# Side-chain changes in a minibinder against HPr

The target was the phosphocarrier protein HPr from Anaerostipes.

Target sequence: MKTLSYKIEAPNGLHARPCVSIIALARNSGCSIVLSCRGIEAAAENPIDLMALGAGCGDKISVTVEGPNEESVGEQLLNILETEL

Starting binder sequence: GPSSNYPMVDVMLKLKKDGSVTMRDENGREVTVPKSKLKAEELEEVLKQIKGEEVIERMRMRIPPDEPEPYEEMARLMAEDLIKRIKKALNQ

The two are predicted to dock like this:
């Protein structure tokens, strides 16, 4: 199990562009990816729940990655977060 | 604050009898996902079981309005998720 935290710097927060990237990774990874913000959790593959997190600029998100290649998947996810959030 | 550019807004998803899904936010922005871009098997089963012309799902989300390509792809993904949720509800 790999865990990480990320503080959102993007002014637009967790909106459609980063969500599309995160969903694509989650669906193609073979891993279970869960994002959490302010005690609300969303499976990263689930577009409605992910968007409903409402995570904005300055919010801290927590991420759990479980599965085969979870270390590599976690690195790919961190790259998305750093590039788009 | 965290909501400065894209606050949480009300969003409606509507499944039409022709198999298309419309996503509309409270600011009047609308995208229609045609049936041809959706998985046919789940959709056909759902369409046979709903009684009305439309099924409306309302939720609050952070929905960015300003980039058409990501916005349209998001609408497709949410439409497919809506269809799965409706199918799951109908099978319970």
């Amino acid at each position: 199990m790999k865990t990480l935290s990320y503080k959102i710097e993007a002014p637009n927060g967790l909106h459609a562009r980063p969500c599309v990237s995160i969903i694509a990774l989650a669906r193609n990874s073979g891993c279970s990816i869960v994002l959490s913000c302010r005690g609300i959790e969303a499976a990263a593959e689930n577009p409605i729940d992910l968007m409903a997190l409402g995570a904005g600029c300055g919010d801290k998100i927590s991420v759990t990655v479980e599965g085969p290649n979870e270390e590599s998947v976690g690195e790919q996810l961190l790259n998305i977060l750093e590039t788009e959030l | 604050g965290p909501s400065s550019n894209y606050p949480m807004v009300d969003v409606m998803l509507k499944l039409k009898k022709d198999g298309s899904v419309t996503m509309r936010d409270e600011n009047g922005r609308e995208v229609t996902v045609p049936k041809s871009k959706l998985k046919a098997e789940e959709l056909e089963e759902v369409l046979k079981q709903i009684k009305g012309e439309e099924v409306i799902e309302r939720m609050r989300m952070r929905i960015p309005p300003d980039e058409p390509e990501p916005y349209e792809e998001m609408a497709r993904l949410m439409a497919e998720d809506l269809i799965k949720r409706i199918k799951k509800a109908l099978n319970q």

All structures and their effects on binding were predicted by computation, not measured.

## 1. Y6->R + E67->A + L82->K

Binder Y6 lay against target N12, while binder E67 and L82 grazed target R17 and I48, respectively. In simulations of the complex, this candidate was predicted to bind far less favorably than the running best, the starting design. No reliable pose emerged, and the loss could not be assigned to any one change.

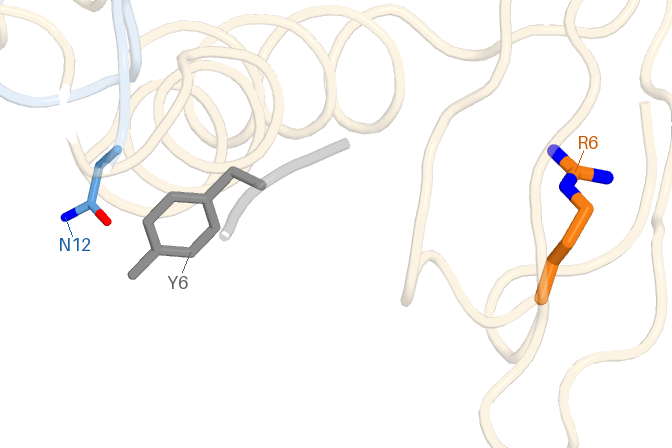
Y6->R near target N12, overlaid on the earlier pose, with the old side chain gray, the new one orange and the target blue. In every panel, a dashed line is a polar contact in that particular model; the text counts only contacts that most of the models share.

## 2. Y6->H

Binder Y6, the loop residue against target N12, was changed alone. For predicted binding, Y6->H was very harmful. The binder could not be placed with confidence, suggesting that this site depended on the larger, less polar ring of tyrosine.

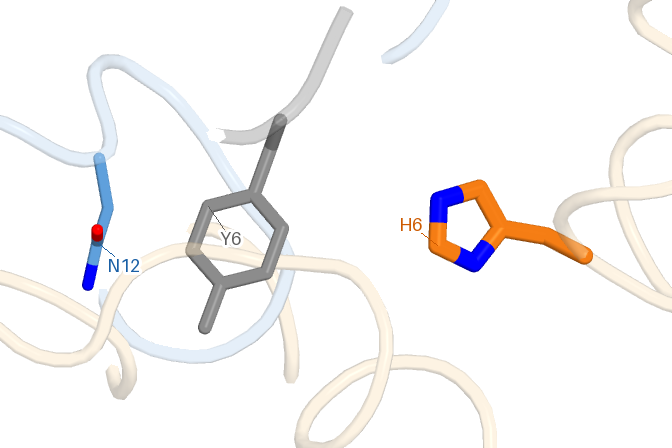
Y6->H near target N12, overlaid on the earlier pose.

## 3. M8->S + I63->E + M78->L

Binder M8 touched target G54, binder I63 brushed target M51, and binder M78 rested on target P47 and I48. When these changes were modeled, the complex was greatly destabilized. Its arrangement was uncertain, possibly because two nonpolar side chains had become polar, although no change was isolated.

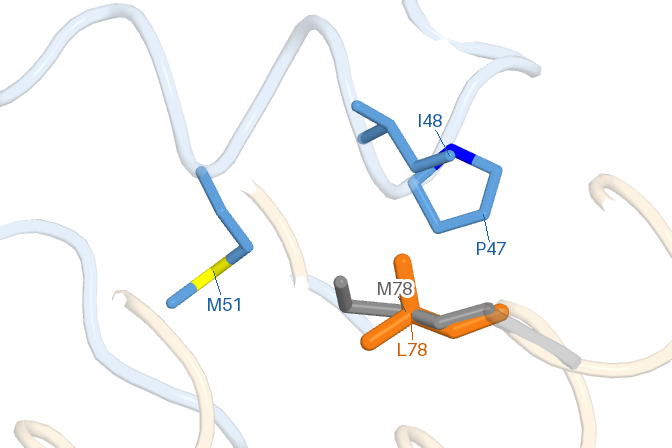
M78->L with target P47, I48 and M51.

## 4. I63->M + P70->M + E73->I

Binder I63 grazed target M51, while P70 and E73, in the binder's second helix, met target R17 and V20, respectively. The changes seemed to hurt predicted binding severely. No dependable pose remained to show why.

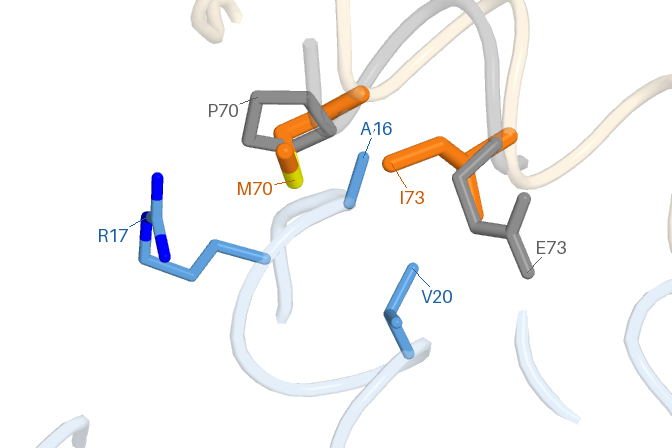
P70->M + E73->I with target A16, R17 and V20.

## 5. E67->R

Binder loop residue E67 made only marginal contact with target R17. With E67->R, the modeled complex seemed much more loosely bound. The new contacts could not be established, but placing a positive charge near target R17 plausibly turned attraction into repulsion.

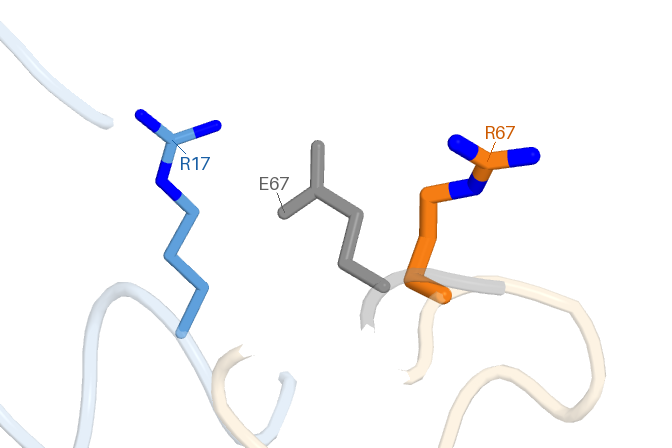
E67->R with target R17.

## 6. P64->V

Binder loop residue P64 sat against target H15. Owing to P64->V, the predicted complex strengthened, and this candidate became the running best. V64 kept that contact and also reached target N12. A branched side chain, free of proline's backbone constraint, may have fitted this target loop better.

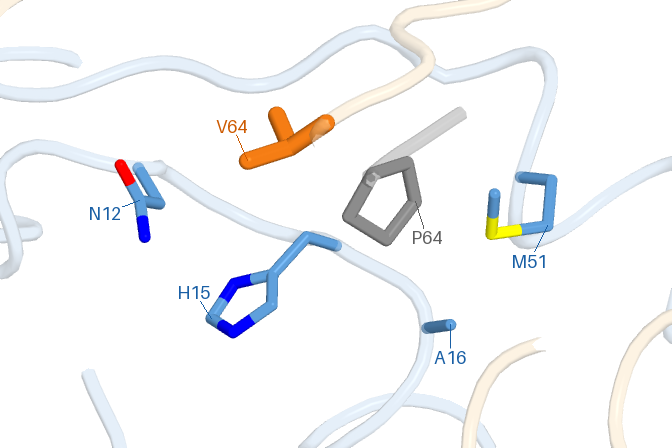
P64->V with target N12, H15, A16 and M51.

## 7. M78->F

M78, in the binder's second helix, contacted target P47 and I48. In simulations, the M78->F variant was predicted to bind less favorably than the running best. F78 added target M51 and binder R62 reached target H15, but binder L13 lost target I48. The rigid ring may have disturbed packing that flexible methionine allowed.

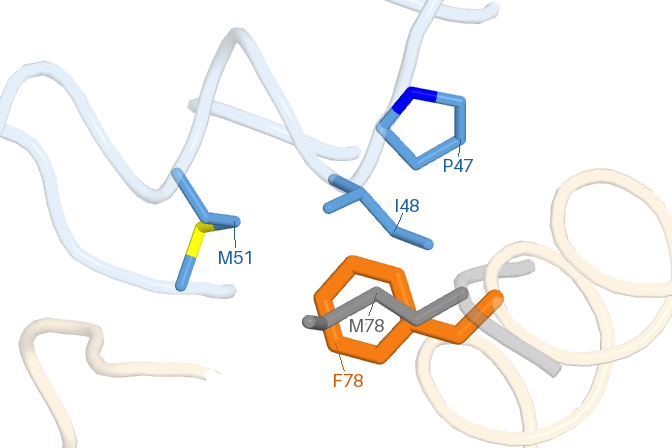
M78->F with target P47, I48 and M51.

## 8. E53->K + E57->Q + M59->L

Binder E53 and E57 had no lasting target contact, while M59, on the binder's fourth strand, touched target I48. For predicted binding, the combination was beneficial, and all three changes were carried forward. L59 met target I48 and A52, Q57 grazed target I48, and K53 remained unengaged. Binder R62 also gained target H15. Better nonpolar packing or less negative charge could have contributed, but the effects were not separated.

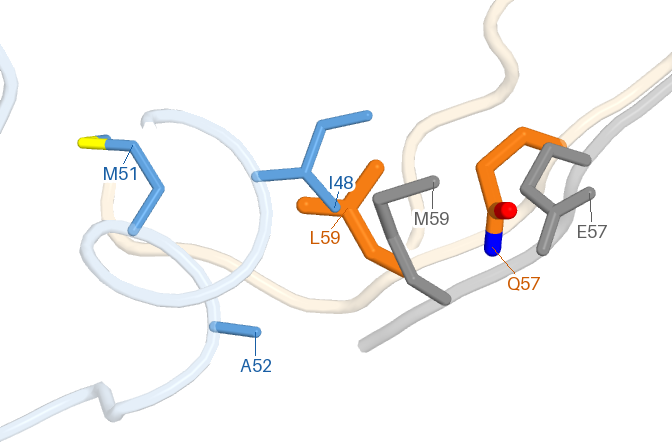
E57->Q + M59->L with target I48, M51 and A52.

## 9. L77->P

L77, in the binder's second helix, bridged target I23 and P47. When L77->P was modeled, the complex was destabilized. P77 kept only target P47, and binder E73 lost target V20. Binder Q57 settled against target I48 and binder E80 formed a salt bridge with target R27, but these gains apparently could not offset proline's short reach and likely strain on the helix.

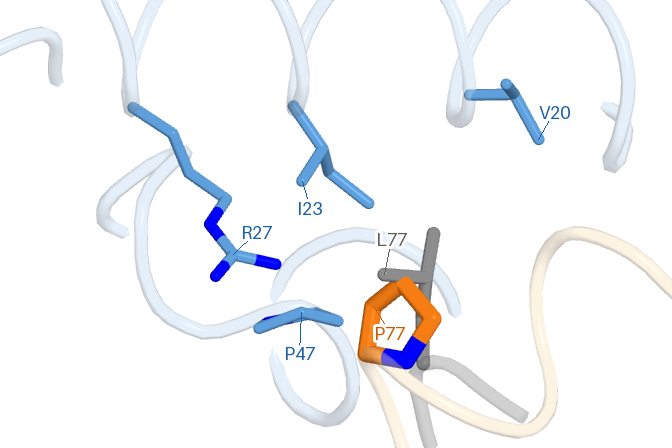
L77->P with target V20, I23, R27 and P47.

## 10. L77->G

This candidate removed the binder side chain spanning target I23 and P47. The L77->G change seemed to hurt predicted binding greatly. G77 scarcely reached target P47 and binder R62 lost target H15, although binder N5 gained a hydrogen bond to the backbone of target C57. Glycine probably left a nonpolar patch uncovered and loosened the helix.

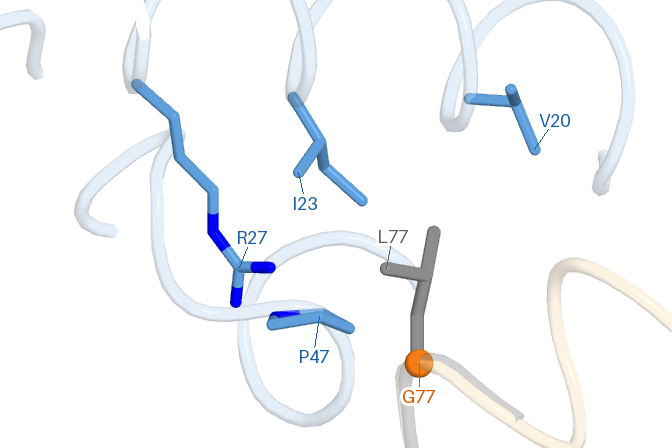
L77->G with target V20, I23, R27 and P47.

## 11. G1->Y + R62->A + D81->W

Binder G1 had no persistent target contact. Binder R62 touched target H15, A55 and G56 and hydrogen-bonded to the target backbone at G54 and A55. Binder D81 lay on target P47 and I48, hydrogen-bonding to the latter's backbone. With these changes, the predicted complex seemed far more loosely bound.

The pose shifted: A62 made a backbone-to-backbone hydrogen bond with target M51, W81 lay on target E45, N46 and P47, and Y1 stayed free. Binder M8 and L13 lost their packing on the target. Removing two side chains that anchored the target backbone was a likely cause, though neither was tested alone.

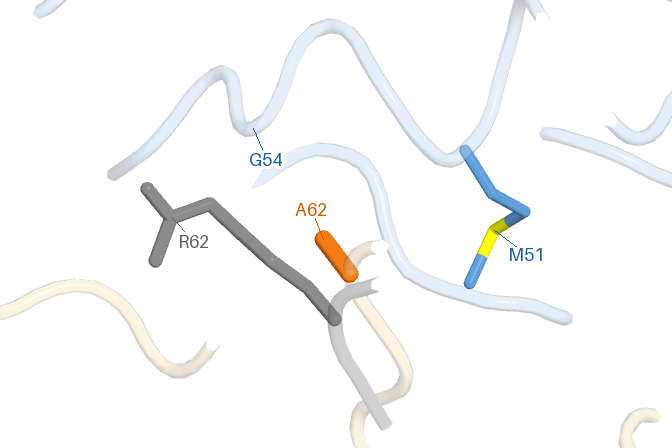
R62->A with target M51 and G54, the earlier binder overlaid on the new pose.

## 12. L77->M

Binder L77, against target I23 and P47, was exchanged for a longer, unbranched residue. Owing to L77->M, the predicted complex weakened. M77 kept both contacts and added target V20, so the contacts alone did not explain the result. Leucine's compact, branched shape may simply have fitted better.

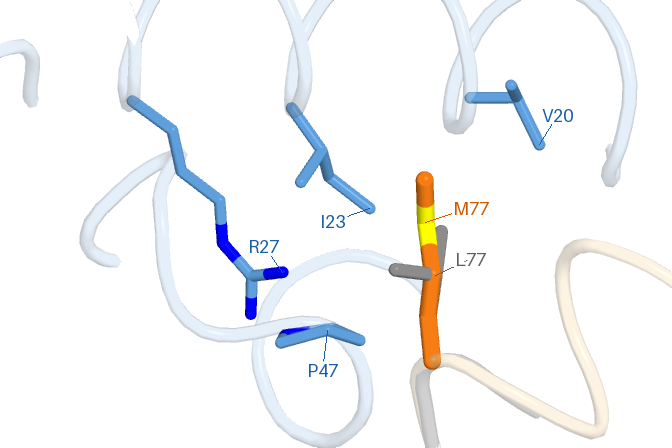
L77->M with target V20, I23, R27 and P47.

## 13. D10->P

D10, on the binder's first strand, made no sustained contact with the target. In simulations, the D10->P variant was predicted to bind more favorably than the running best, which it replaced. P10 was likewise unengaged, but binder S4 gained a hydrogen bond to the backbone of target C57, while binder N5 met target P11 and hydrogen-bonded to target N12. Proline may have acted indirectly by steadying the binder's N-terminal loop.

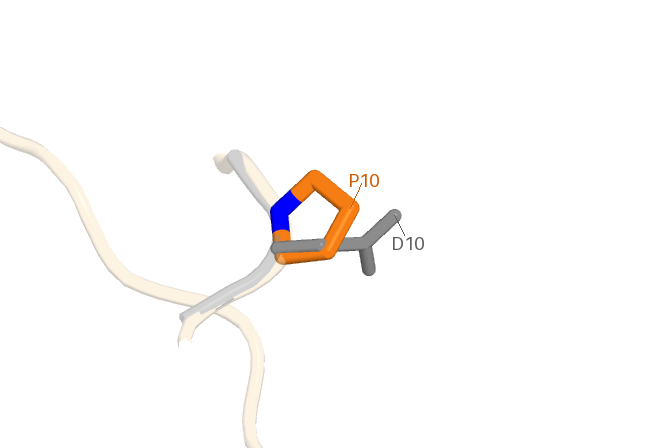
D10->P, with no target residue near enough to be drawn.

## 14. E67->N

In the running best, binder E67 now hydrogen-bonded to target H15 and lay against target R17 in a salt bridge. For predicted binding, E67->N was very harmful. N67 only brushed target R17. The binder's N-terminal loop also exchanged its recently gained contacts for ones between binder N5 and target C57. As with E67->R, the result suggested a need for negative charge here.

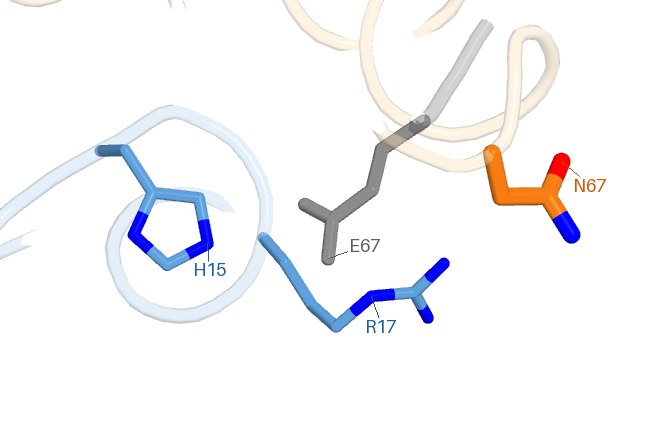
E67->N with target H15 and R17.

## 15. E67->D + M74->F + D81->F

Binder E67 engaged target H15 and R17, and binder M74 touched target A16, C19, V20, I23 and M51. Binder D81 lay along target N46, P47 and I48, hydrogen-bonding to the I48 backbone. When the changes were modeled, the complex was strongly destabilized.

D67 kept the salt bridge but lost target H15, F74 traded target I23 for P47, and F81 kept its packing without the hydrogen bond. Binder S4 and N5 also lost hydrogen bonds. These polar losses probably mattered, but no single change could be blamed.

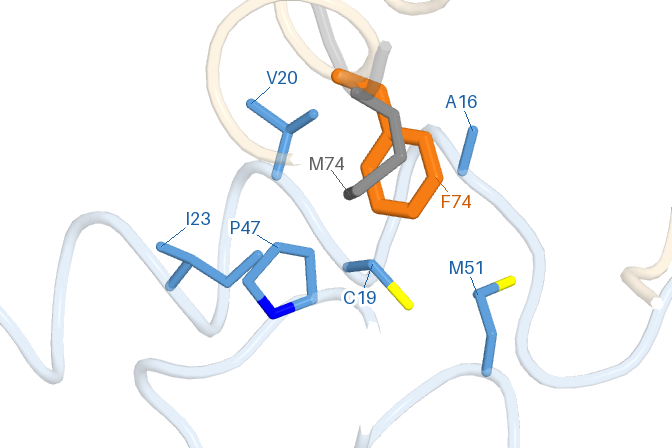
M74->F with target A16, C19, V20, I23, P47 and M51.

## 16. L77->Y

Binder L77 still rested on target I23 and P47. The L77->Y change seemed to hurt computed binding severely. Y77 additionally reached target V20 and R27, and binder E80 formed a salt bridge with that arginine. However, binder D81 and N5 lost their hydrogen bonds to target I48 and N12, respectively, and binder L59 moved from target A52 to I48. The bulky ring may have displaced its neighbors at a site better shaped for leucine.

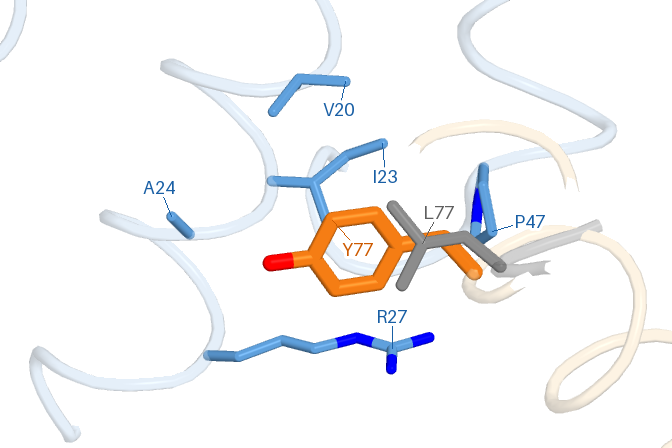
L77->Y with target V20, I23, A24, R27 and P47.

## 17. R60->Y

R60, on the binder's fourth strand, lightly touched target M51 and A52. With R60->Y, the modeled complex seemed much more loosely bound. Y60 made the same faint contacts, while binder L59 lost target A52 and binder N5 lost its hydrogen bond to target N12. The local contacts did not explain so large an effect.

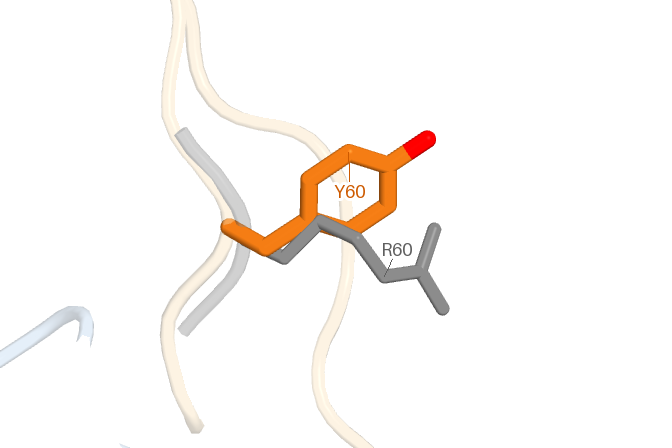
R60->Y, with no target residue near enough to be drawn.

## 18. R62->P + P70->D + M74->Q

Binder R62 touched target G13 and hydrogen-bonded to the target backbone at G54 and A55. Binder P70 met target A16 and R17, and binder M74 sat among target A16, C19, V20, I23 and M51. Owing to these changes, the predicted complex weakened sharply. No trustworthy pose was obtained. Proline could not supply arginine's hydrogen bonds, and glutamine was probably too polar for its site, but the individual effects remained unknown.

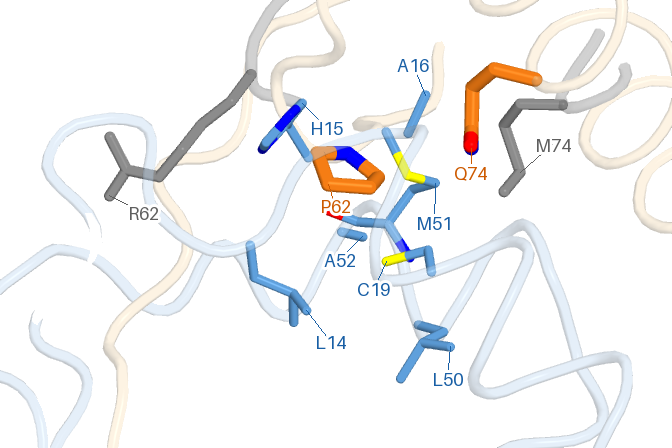
R62->P + M74->Q near target H15, A16, C19 and M51, overlaid on the earlier pose.

## The resulting design

The overall best was candidate 13, which carried D10->P + E53->K + E57->Q + M59->L + P64->V. It was predicted to bind far more favorably than the starting design, with a confidently modeled interface.

Final binder sequence: GPSSNYPMVPVMLKLKKDGSVTMRDENGREVTVPKSKLKAEELEEVLKQIKGKEVIQRLRMRIVPDEPEPYEEMARLMAEDLIKRIKKALNQ

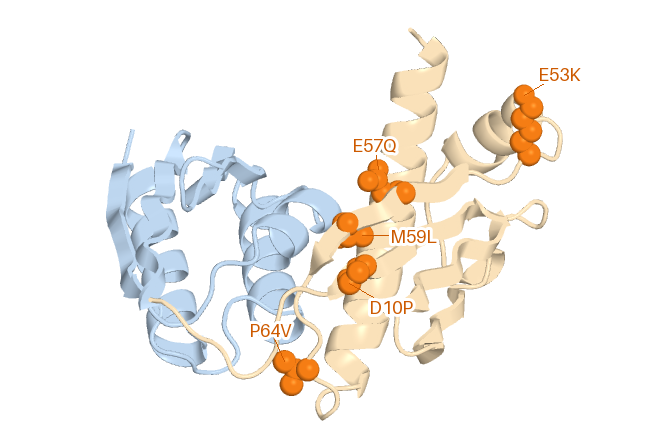
The whole final complex, with the target pale blue, the binder pale orange and the side chains that differ from the start as orange spheres.

## What the predictions favored

The predictions favored medium-sized nonpolar side chains over the target's helical patch of A16, C19, V20, I23, P47, I48, M51 and A52. Binder M74, L77 and M78 covered much of it, supported by binder M8, L13, L59 and M61. Shape appeared to matter more than added contacts: leucine outperformed proline, glycine, methionine and tyrosine at binder position 77, and methionine outperformed phenylalanine at 78.

Around this patch, the preferred design kept binder E67 against target H15 and R17, and binder R62 and D81 hydrogen-bonded to the target backbone, although the latter two were changed only in combinations. Binder R85, never varied, formed a salt bridge with target D49. The target loop around N12 favored tyrosine at binder position 6 and valine at 64, while proline at 10 seemed to help from outside the interface.

The predictions argued against neutralizing or reversing the charge at binder position 67, shrinking or enlarging L77, placing histidine at 6 or aromatic rings at 60 and 78, and combining changes that removed hydrogen bonds to the target backbone.